# Fitting a minibinder to a helical face of a DUF3243 protein

This site poses a problem of shape and solvation. Its helices present aromatic and aliphatic side chains interspersed with glutamines and a few charges, so a binder has to cover uneven, greasy surface without stranding polar groups away from water. The target is a DUF3243 domain-containing protein from Bacillota, possibly just one domain of it, and the binder is a 90-residue minibinder.

Target sequence: MLQFGQITTQIANWDNWKKFLGQAVEYANELGVPKERISALAQQAGDILASSVPTANPEQQTLKELWQVANEQEKQTLATLMTKLVSGR

Starting binder: SRRKALRVIIRVLRRYFRRRGRRLSERIQEDSIAAISRAILSQGVENVTEESVERYLEENPALVFLLLAQARYVPPSPEFEELYDEVARQ

The two are predicted to dock like this:
């Protein structure tokens, strides 16, 4: 199981959480992941984060609760929205 | 042993980044390999083979990018750095 406990403390606010996820998306781009595959990888990332990462802020908690009730299509939509949000543009 | 497991992990990761990471500088690739090696090693050393590490990466492609992002926030322990330097130099 991935251990994110220490990272959660350092990224406790929502802005830093978004920067963390944005860096993950940036690394995917730099490693040549096609744009059409980034959203599917973001869905896998959501499953990892929901199962392995303690929540550190209310926004993260809300997303985790939505993720936990979402079906597969709804998870993909949430992952796509989060990718757009953290890619900043 | 941890040393043997780390050696296998580094070999697989170097191959992984040669196939995919050509846009990254060599220093960034090595820092990434160290960070990912630390994370994989921390999950235990039982059944670490080239095949099991490759399968882990294939089944968890998003994990690689999350671990790279994490490495920006969590420096390695001195104990891991010493082991990594010993093993990675070959």

All structures and binding effects here come from computation, and however reasonable they look, none has been measured. Each mutant is made from, and compared with, the best design so far, called the incumbent.

## 1. Q43->V

Q43->V, in binder helix 2, is predicted to be harmless. The glutamine only grazes target L2, while the valine rests against target M1, and binder A62 loses contact with target L41. Trading contacts at the tip of the target chain seems to be worth little, and the starting design remains the incumbent.

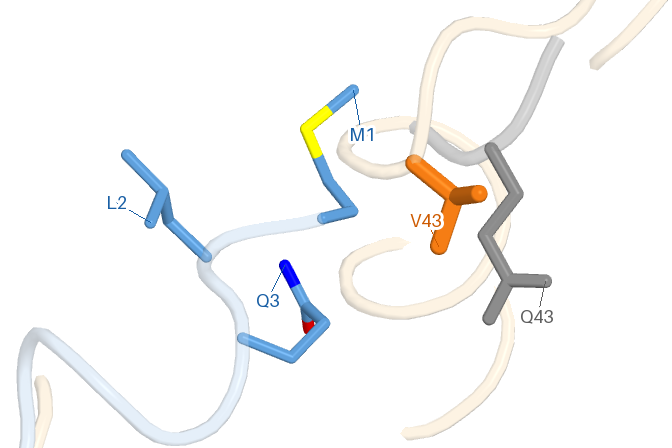
Binder Q43->V beside target M1, L2 and Q3, with the old side chain gray, the new one orange and target residues blue. Throughout, dashed lines are the polar contacts of just the one model drawn; the text counts only contacts that most of the models share.

## 2. R72->K

With R72->K in helix 4, computed binding holds steady. Arginine lies against target Y27 and hydrogen-bonds to it, whereas lysine keeps the charge but merely brushes target Q23. The hydrogen bond may add little because water can serve as a partner instead. The incumbent keeps R72.

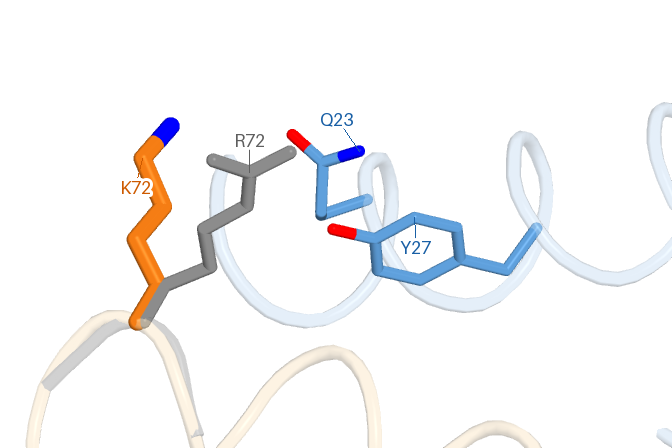
Binder R72->K with target Q23 and Y27.

## 3. E59->Q/A69->V

E59->Q/A69->V is predicted to be very harmful and is dropped. In the incumbent, E59 in helix 3 makes a backbone hydrogen bond to target Q44, and A69 in helix 4 nestles against target F20, Q23 and A24. The mutant cannot be placed reliably on the target. A branched valine may not fit where alanine's methyl sits, though the two mutations are not tested separately.

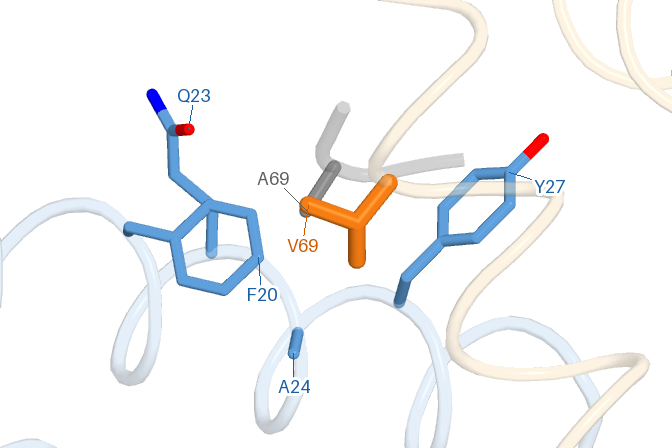
Binder A69->V among target F20, Q23, A24 and Y27.

## 4. R72->H

R72->H leaves computed binding about where it is. Histidine gives up arginine's packing and hydrogen bond with target Y27 and leans on target Q23. Elsewhere, binder Q43 meets target G5, and binder N47 and S52 reach target L2. These extra contacts bring no net predicted benefit, so the mutation is not kept.

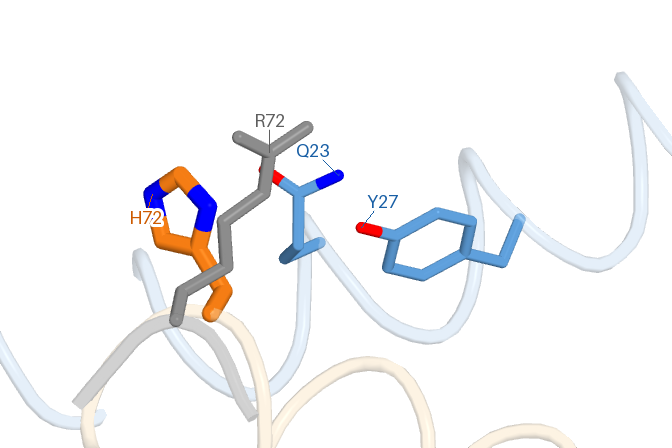
Binder R72->H next to target Q23 and Y27.

## 5. V74->T

The loop mutation V74->T is predicted to be harmless, but is not adopted. Valine skims target Q6 and I7, while threonine, similar in shape but carrying a hydroxyl, has no lasting contact. In this incumbent there appears to be little to lose here.

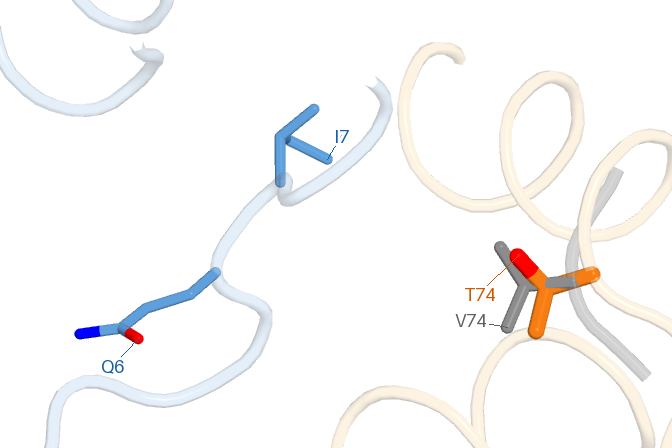
Binder V74->T near target Q6 and I7.

## 6. Q43->E

Computed binding is essentially unchanged by Q43->E. Glutamate adds a negative charge and gives up glutamine's faint touch on target L2. Binder A62 also leaves target L41, and binder R72 loses its hydrogen bond to target Y27, again suggesting that this bond is dispensable. The incumbent stands.

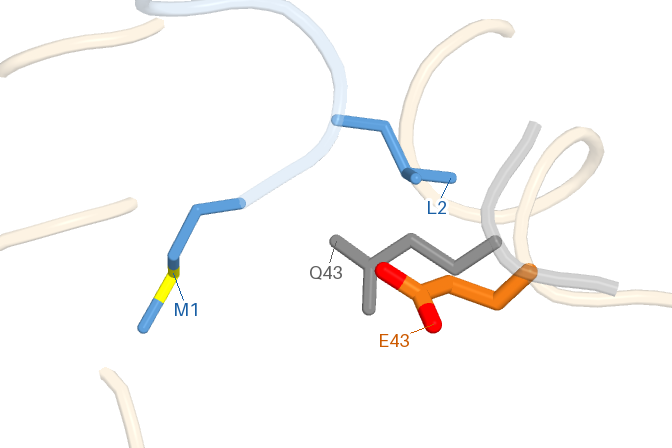
Binder Q43->E with target M1 and L2.

## 7. R20->F

R20->F, in binder helix 1, is predicted to be harmless. Arginine hardly reaches target L31, while phenylalanine settles against it. A ring on a leucine is a sensible hydrophobic pairing, and the contacts do not explain why it earns nothing. The incumbent keeps arginine.

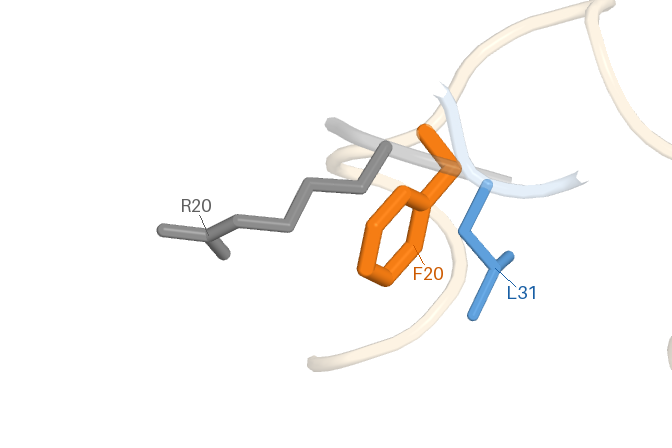
Binder R20->F beside target L31.

## 8. G21->L/L67->A

With G21->L/L67->A, computed binding goes down, and the pair is discarded. Binder loop position 21 has no stable target contact before or after, and position 67 in helix 4 only grazes target L2 either way. The losses are indirect: binder L24 and F65 come off target L31, and binder A62 off target L41. The loop may need glycine's backbone freedom, or L67 may support the helix's placement, but this mutant cannot distinguish the two.

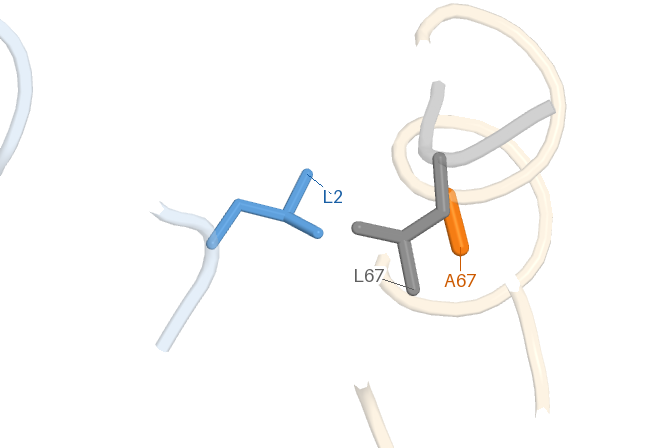
Binder L67->A near target L2.

## 9. L66->S/A69->M

L66->S/A69->M sends computed binding down sharply and is rejected. In helix 4 of the incumbent, L66 covers target F20, A45 and I48, while A69 sits against target F20, Q23 and A24. No trustworthy bound arrangement emerges for the mutant. Serine would put a small polar group on a greasy patch, and methionine could crowd the space around alanine. Either or both may be responsible.

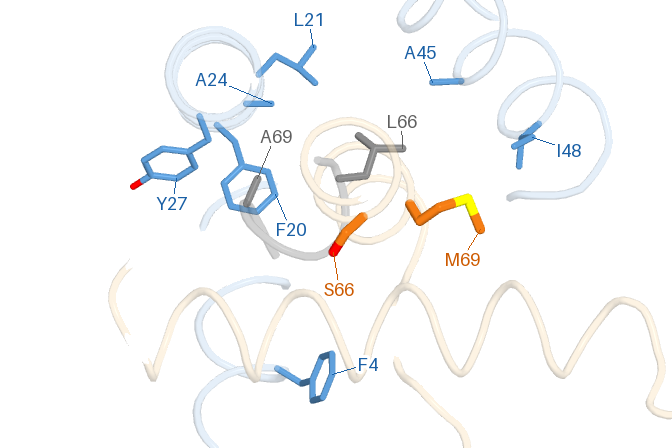
Binder L66->S/A69->M with target residues including F20, A24, A45 and I48.

## 10. Q70->L/Y73->N

The helix 4 pair Q70->L/Y73->N is predicted to be harmful and is not kept. Binder Q70 touches target F4 and I7, of which leucine retains only I7. Binder Y73 spreads over target I7, Q10, I11 and F20, whereas asparagine reaches only Q10. The binder also shifts, bringing its L24 onto target Y27. Losing the ring's broad hydrophobic cover is a plausible cause, although it is not isolated.

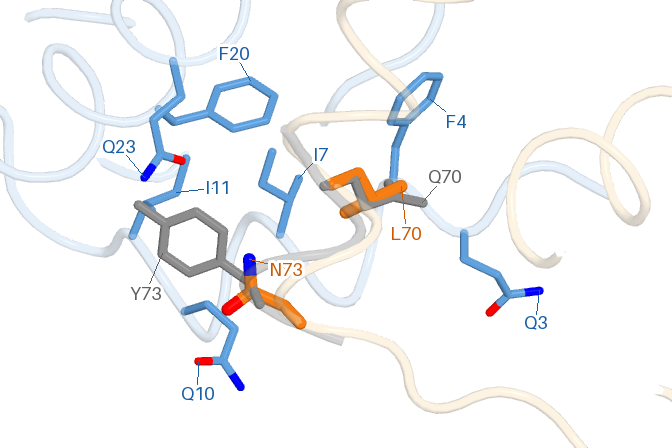
Binder Q70->L/Y73->N with target residues including F4, I7, Q10, I11 and F20.

## 11. Y16->W/F65->L

Y16->W/F65->L is predicted to be very helpful, and this mutant becomes the incumbent. In helix 1, Y16 has no persistent target contact, but the larger tryptophan reaches target L31. In helix 4, F65 contacts target A24, Y27, A28, L31, V33 and L41, while leucine keeps just Y27 and A28.

Binder L24 and I28 now close onto target Y27, although the backbone hydrogen bond from binder E59 to target Q44 goes, as does the contact of binder A62 with target L41. Perhaps the smaller residue lets neighboring parts of the binder seat better while tryptophan adds cover. This mutant alone cannot divide the credit.

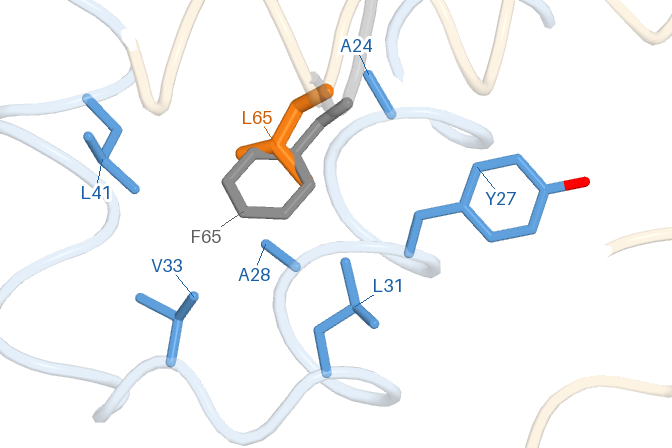
Binder F65->L among target A24, Y27, A28, L31, V33 and L41.

## 12. L68->M

Computed binding goes up with L68->M, which is carried forward in the new incumbent. Leucine at this helix 4 position touches target Y27, while methionine spans target Y27 and L31. Its longer, unbranched side chain probably follows that nonpolar surface more easily. The gain comes despite binder L63 losing contact with target I48.

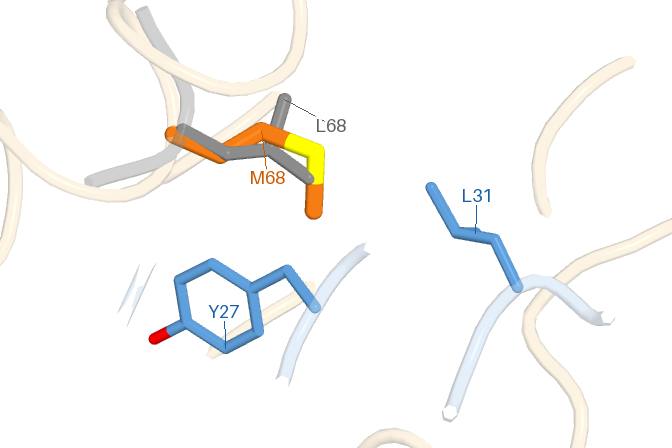
Binder L68->M against target Y27 and L31.

## 13. A69->I/Y73->Q

For A69->I/Y73->Q, computed binding goes down a long way, so the incumbent stays. Isoleucine retains alanine's contacts with target F20, Q23 and A24 and adds Y27. Glutamine trades tyrosine's hold on target I11 and F20 for target Q10. Binder L63 regains target I48, but binder R72 stops packing against target Y27, and binder R23 loses the incumbent's hydrogen bond to the backbone of target N29. Bulk at 69 may wedge the helices apart while the change at 73 uncovers hydrophobic surface, with the share of each unknown.

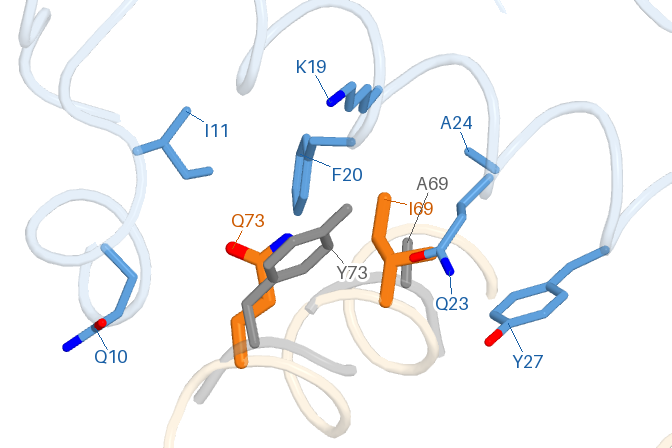
Binder A69->I/Y73->Q with target residues including Q10, I11, F20, A24 and Y27.

## 14. P61->F

P61->F, early in helix 4, is predicted to be harmless. Proline touches target L41, and phenylalanine extends that to target L31 and V33, while binder Q70 slips off target F4. A gain at one end of the helix may be offset farther along. Proline stays in the incumbent.

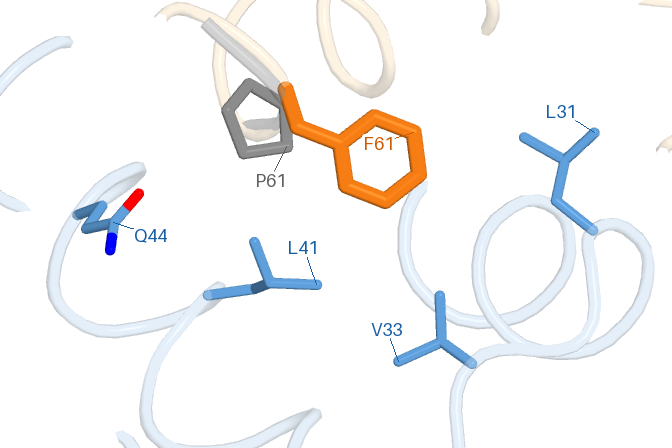
Binder P61->F with target L31, V33, L41 and Q44.

## 15. F17->L/L66->V

F17->L/L66->V is predicted to be harmful and is set aside. In helix 1, F17 rests on target L31, which leucine scarcely reaches. Binder L66 now contacts target F4, F20, A45, I48 and L49, and the shorter valine keeps only F4. Binder L24 leaves target L31 and binder R23 loses its bond to the target N29 backbone, though binder L63 picks up target I48. Both replacements are hydrophobic, which suggests that reach matters at one or both positions.

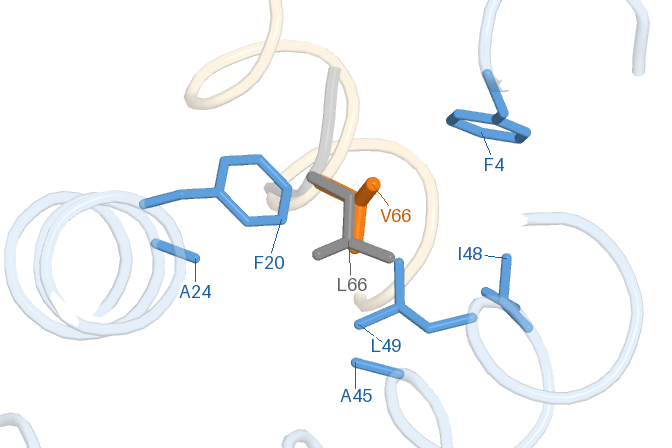
Binder L66->V among target F4, F20, A24, A45, I48 and L49.

## 16. L65->F

With L65->F, which restores the starting residue, computed binding goes down. Phenylalanine again touches target A24, L31, V33 and L41 as well as Y27 and A28. Binder L63 gains target I48, while the hydrogen bond from binder R23 to the target N29 backbone disappears. This single mutation shows that leucine is preferred with binder W16 and M68 present, despite touching less. The ring may hold the nearby binder loop out of position, and the incumbent keeps L65.

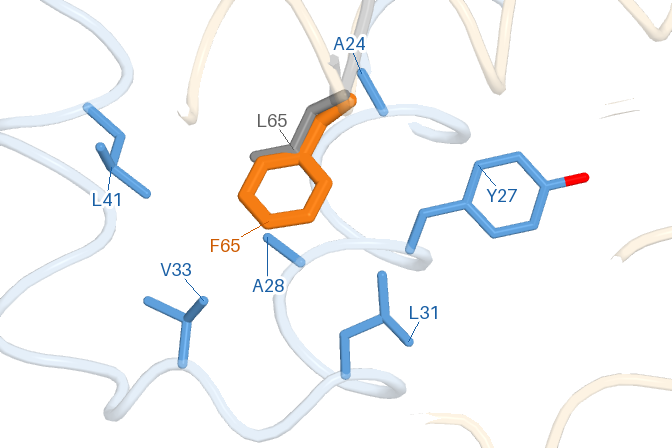
Binder L65->F with target A24, Y27, A28, L31, V33 and L41.

## 17. R72->L

R72->L makes no appreciable difference to computed binding and is not taken up. In this incumbent, arginine lies along target Q23 and Y27 and hydrogen-bonds to the latter. Leucine preserves the packing without the charge or the bond, so neither seems necessary.

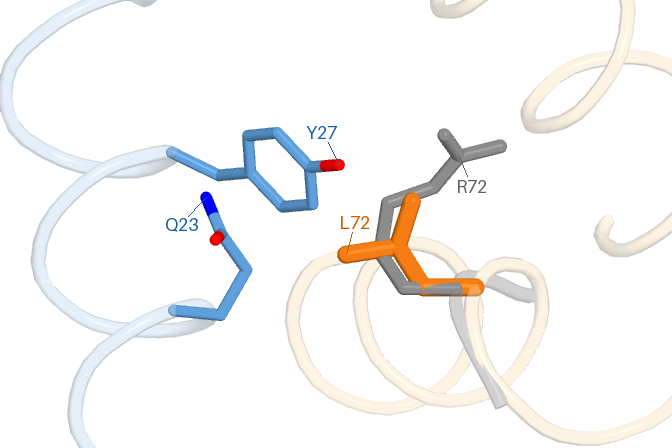
Binder R72->L beside target Q23 and Y27.

## 18. M68->F/Q70->L

M68->F/Q70->L is predicted to be severely harmful, and neither mutation is kept. Binder M68 bridges target Y27 and L31, while binder Q70 touches target F4 and I7 and hydrogen-bonds to the backbone of target Q3. The mutant has no dependable docked structure, so its contacts are unknown. A rigid ring may not fit where methionine bends, and leucine's side chain cannot hydrogen-bond. Q70->L also features in mutant 10, but is never tested alone.

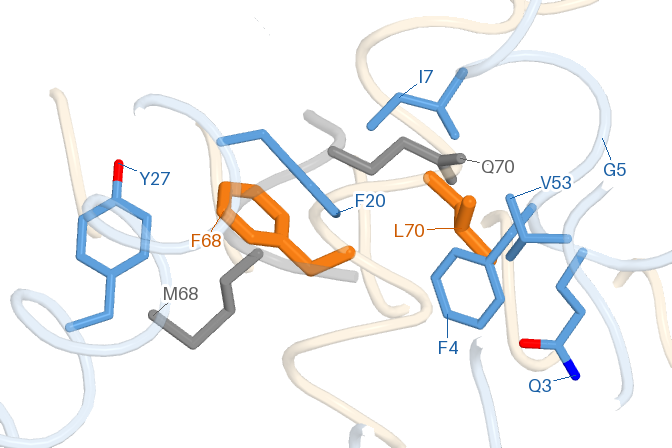
Binder M68->F/Q70->L overlaid on the incumbent's pose, with target residues including Q3, F4, I7 and Y27.

## 19. R72->Q

R72->Q is predicted to be harmless, leaving the incumbent in place. Glutamine stays against target Y27 but gives up the hydrogen bond and the contact with target Q23, while binder A69 gains target Y27. Together with lysine, histidine and leucine, this points to a tolerant position.

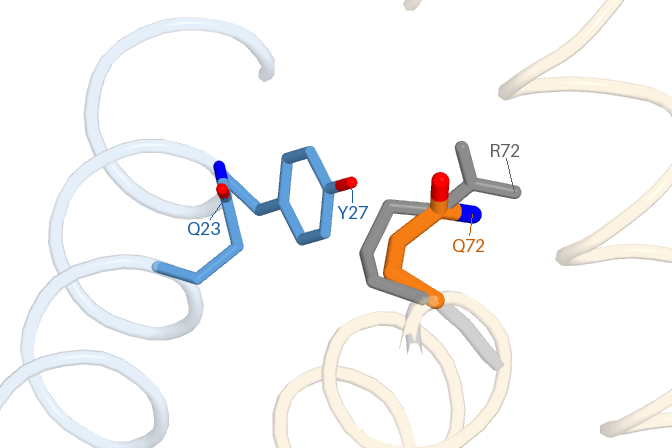
Binder R72->Q with target Q23 and Y27.

## The resulting design

The best design overall is mutant 12, which carries Y16->W/F65->L/L68->M. Its computed binding is far better than that of the start, and its interface is predicted with confidence.

Final binder: SRRKALRVIIRVLRRWFRRRGRRLSERIQEDSIAAISRAILSQGVENVTEESVERYLEENPALVLLLMAQARYVPPSPEFEELYDEVARQ

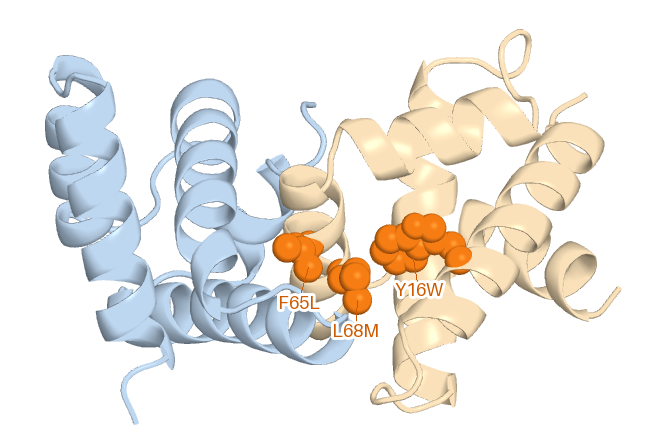
The whole final complex, with the target pale blue, the binder pale orange and side chains that differ from the start as orange spheres.

## What this target wants from a binder

The predictions favor a largely hydrophobic face on binder helix 4, with each side chain sized to its place. The clearest preferences are leucine over phenylalanine at 65, against target Y27 and A28, and flexible methionine over leucine at 68, across target Y27 and L31. Binder W16, F17, L24 and I28 surround that same patch, and binder R23 bonds to the target N29 backbone.

On the less direct evidence of paired mutations, the predictions also favor a full-length leucine at binder position 66, a small alanine at 69 and an aromatic ring at 73, all meeting target F20, plus glutamine at 70 for the target Q3 backbone. Binder positions 20, 43, 61, 72 and 74 accept the replacements tried without predicted gain.

The changes to avoid, as modelled, are extra bulk at binder 69, a shorter or polar residue at 66, loss of the ring at 73 and phenylalanine at 65. Binder F17->L, G21->L, L67->A, M68->F and Q70->L also deserve caution, since each appears only in pairs predicted to be harmful. Throughout, the predictions appear to favor the fit of the whole face over the spread of any one side chain's contacts.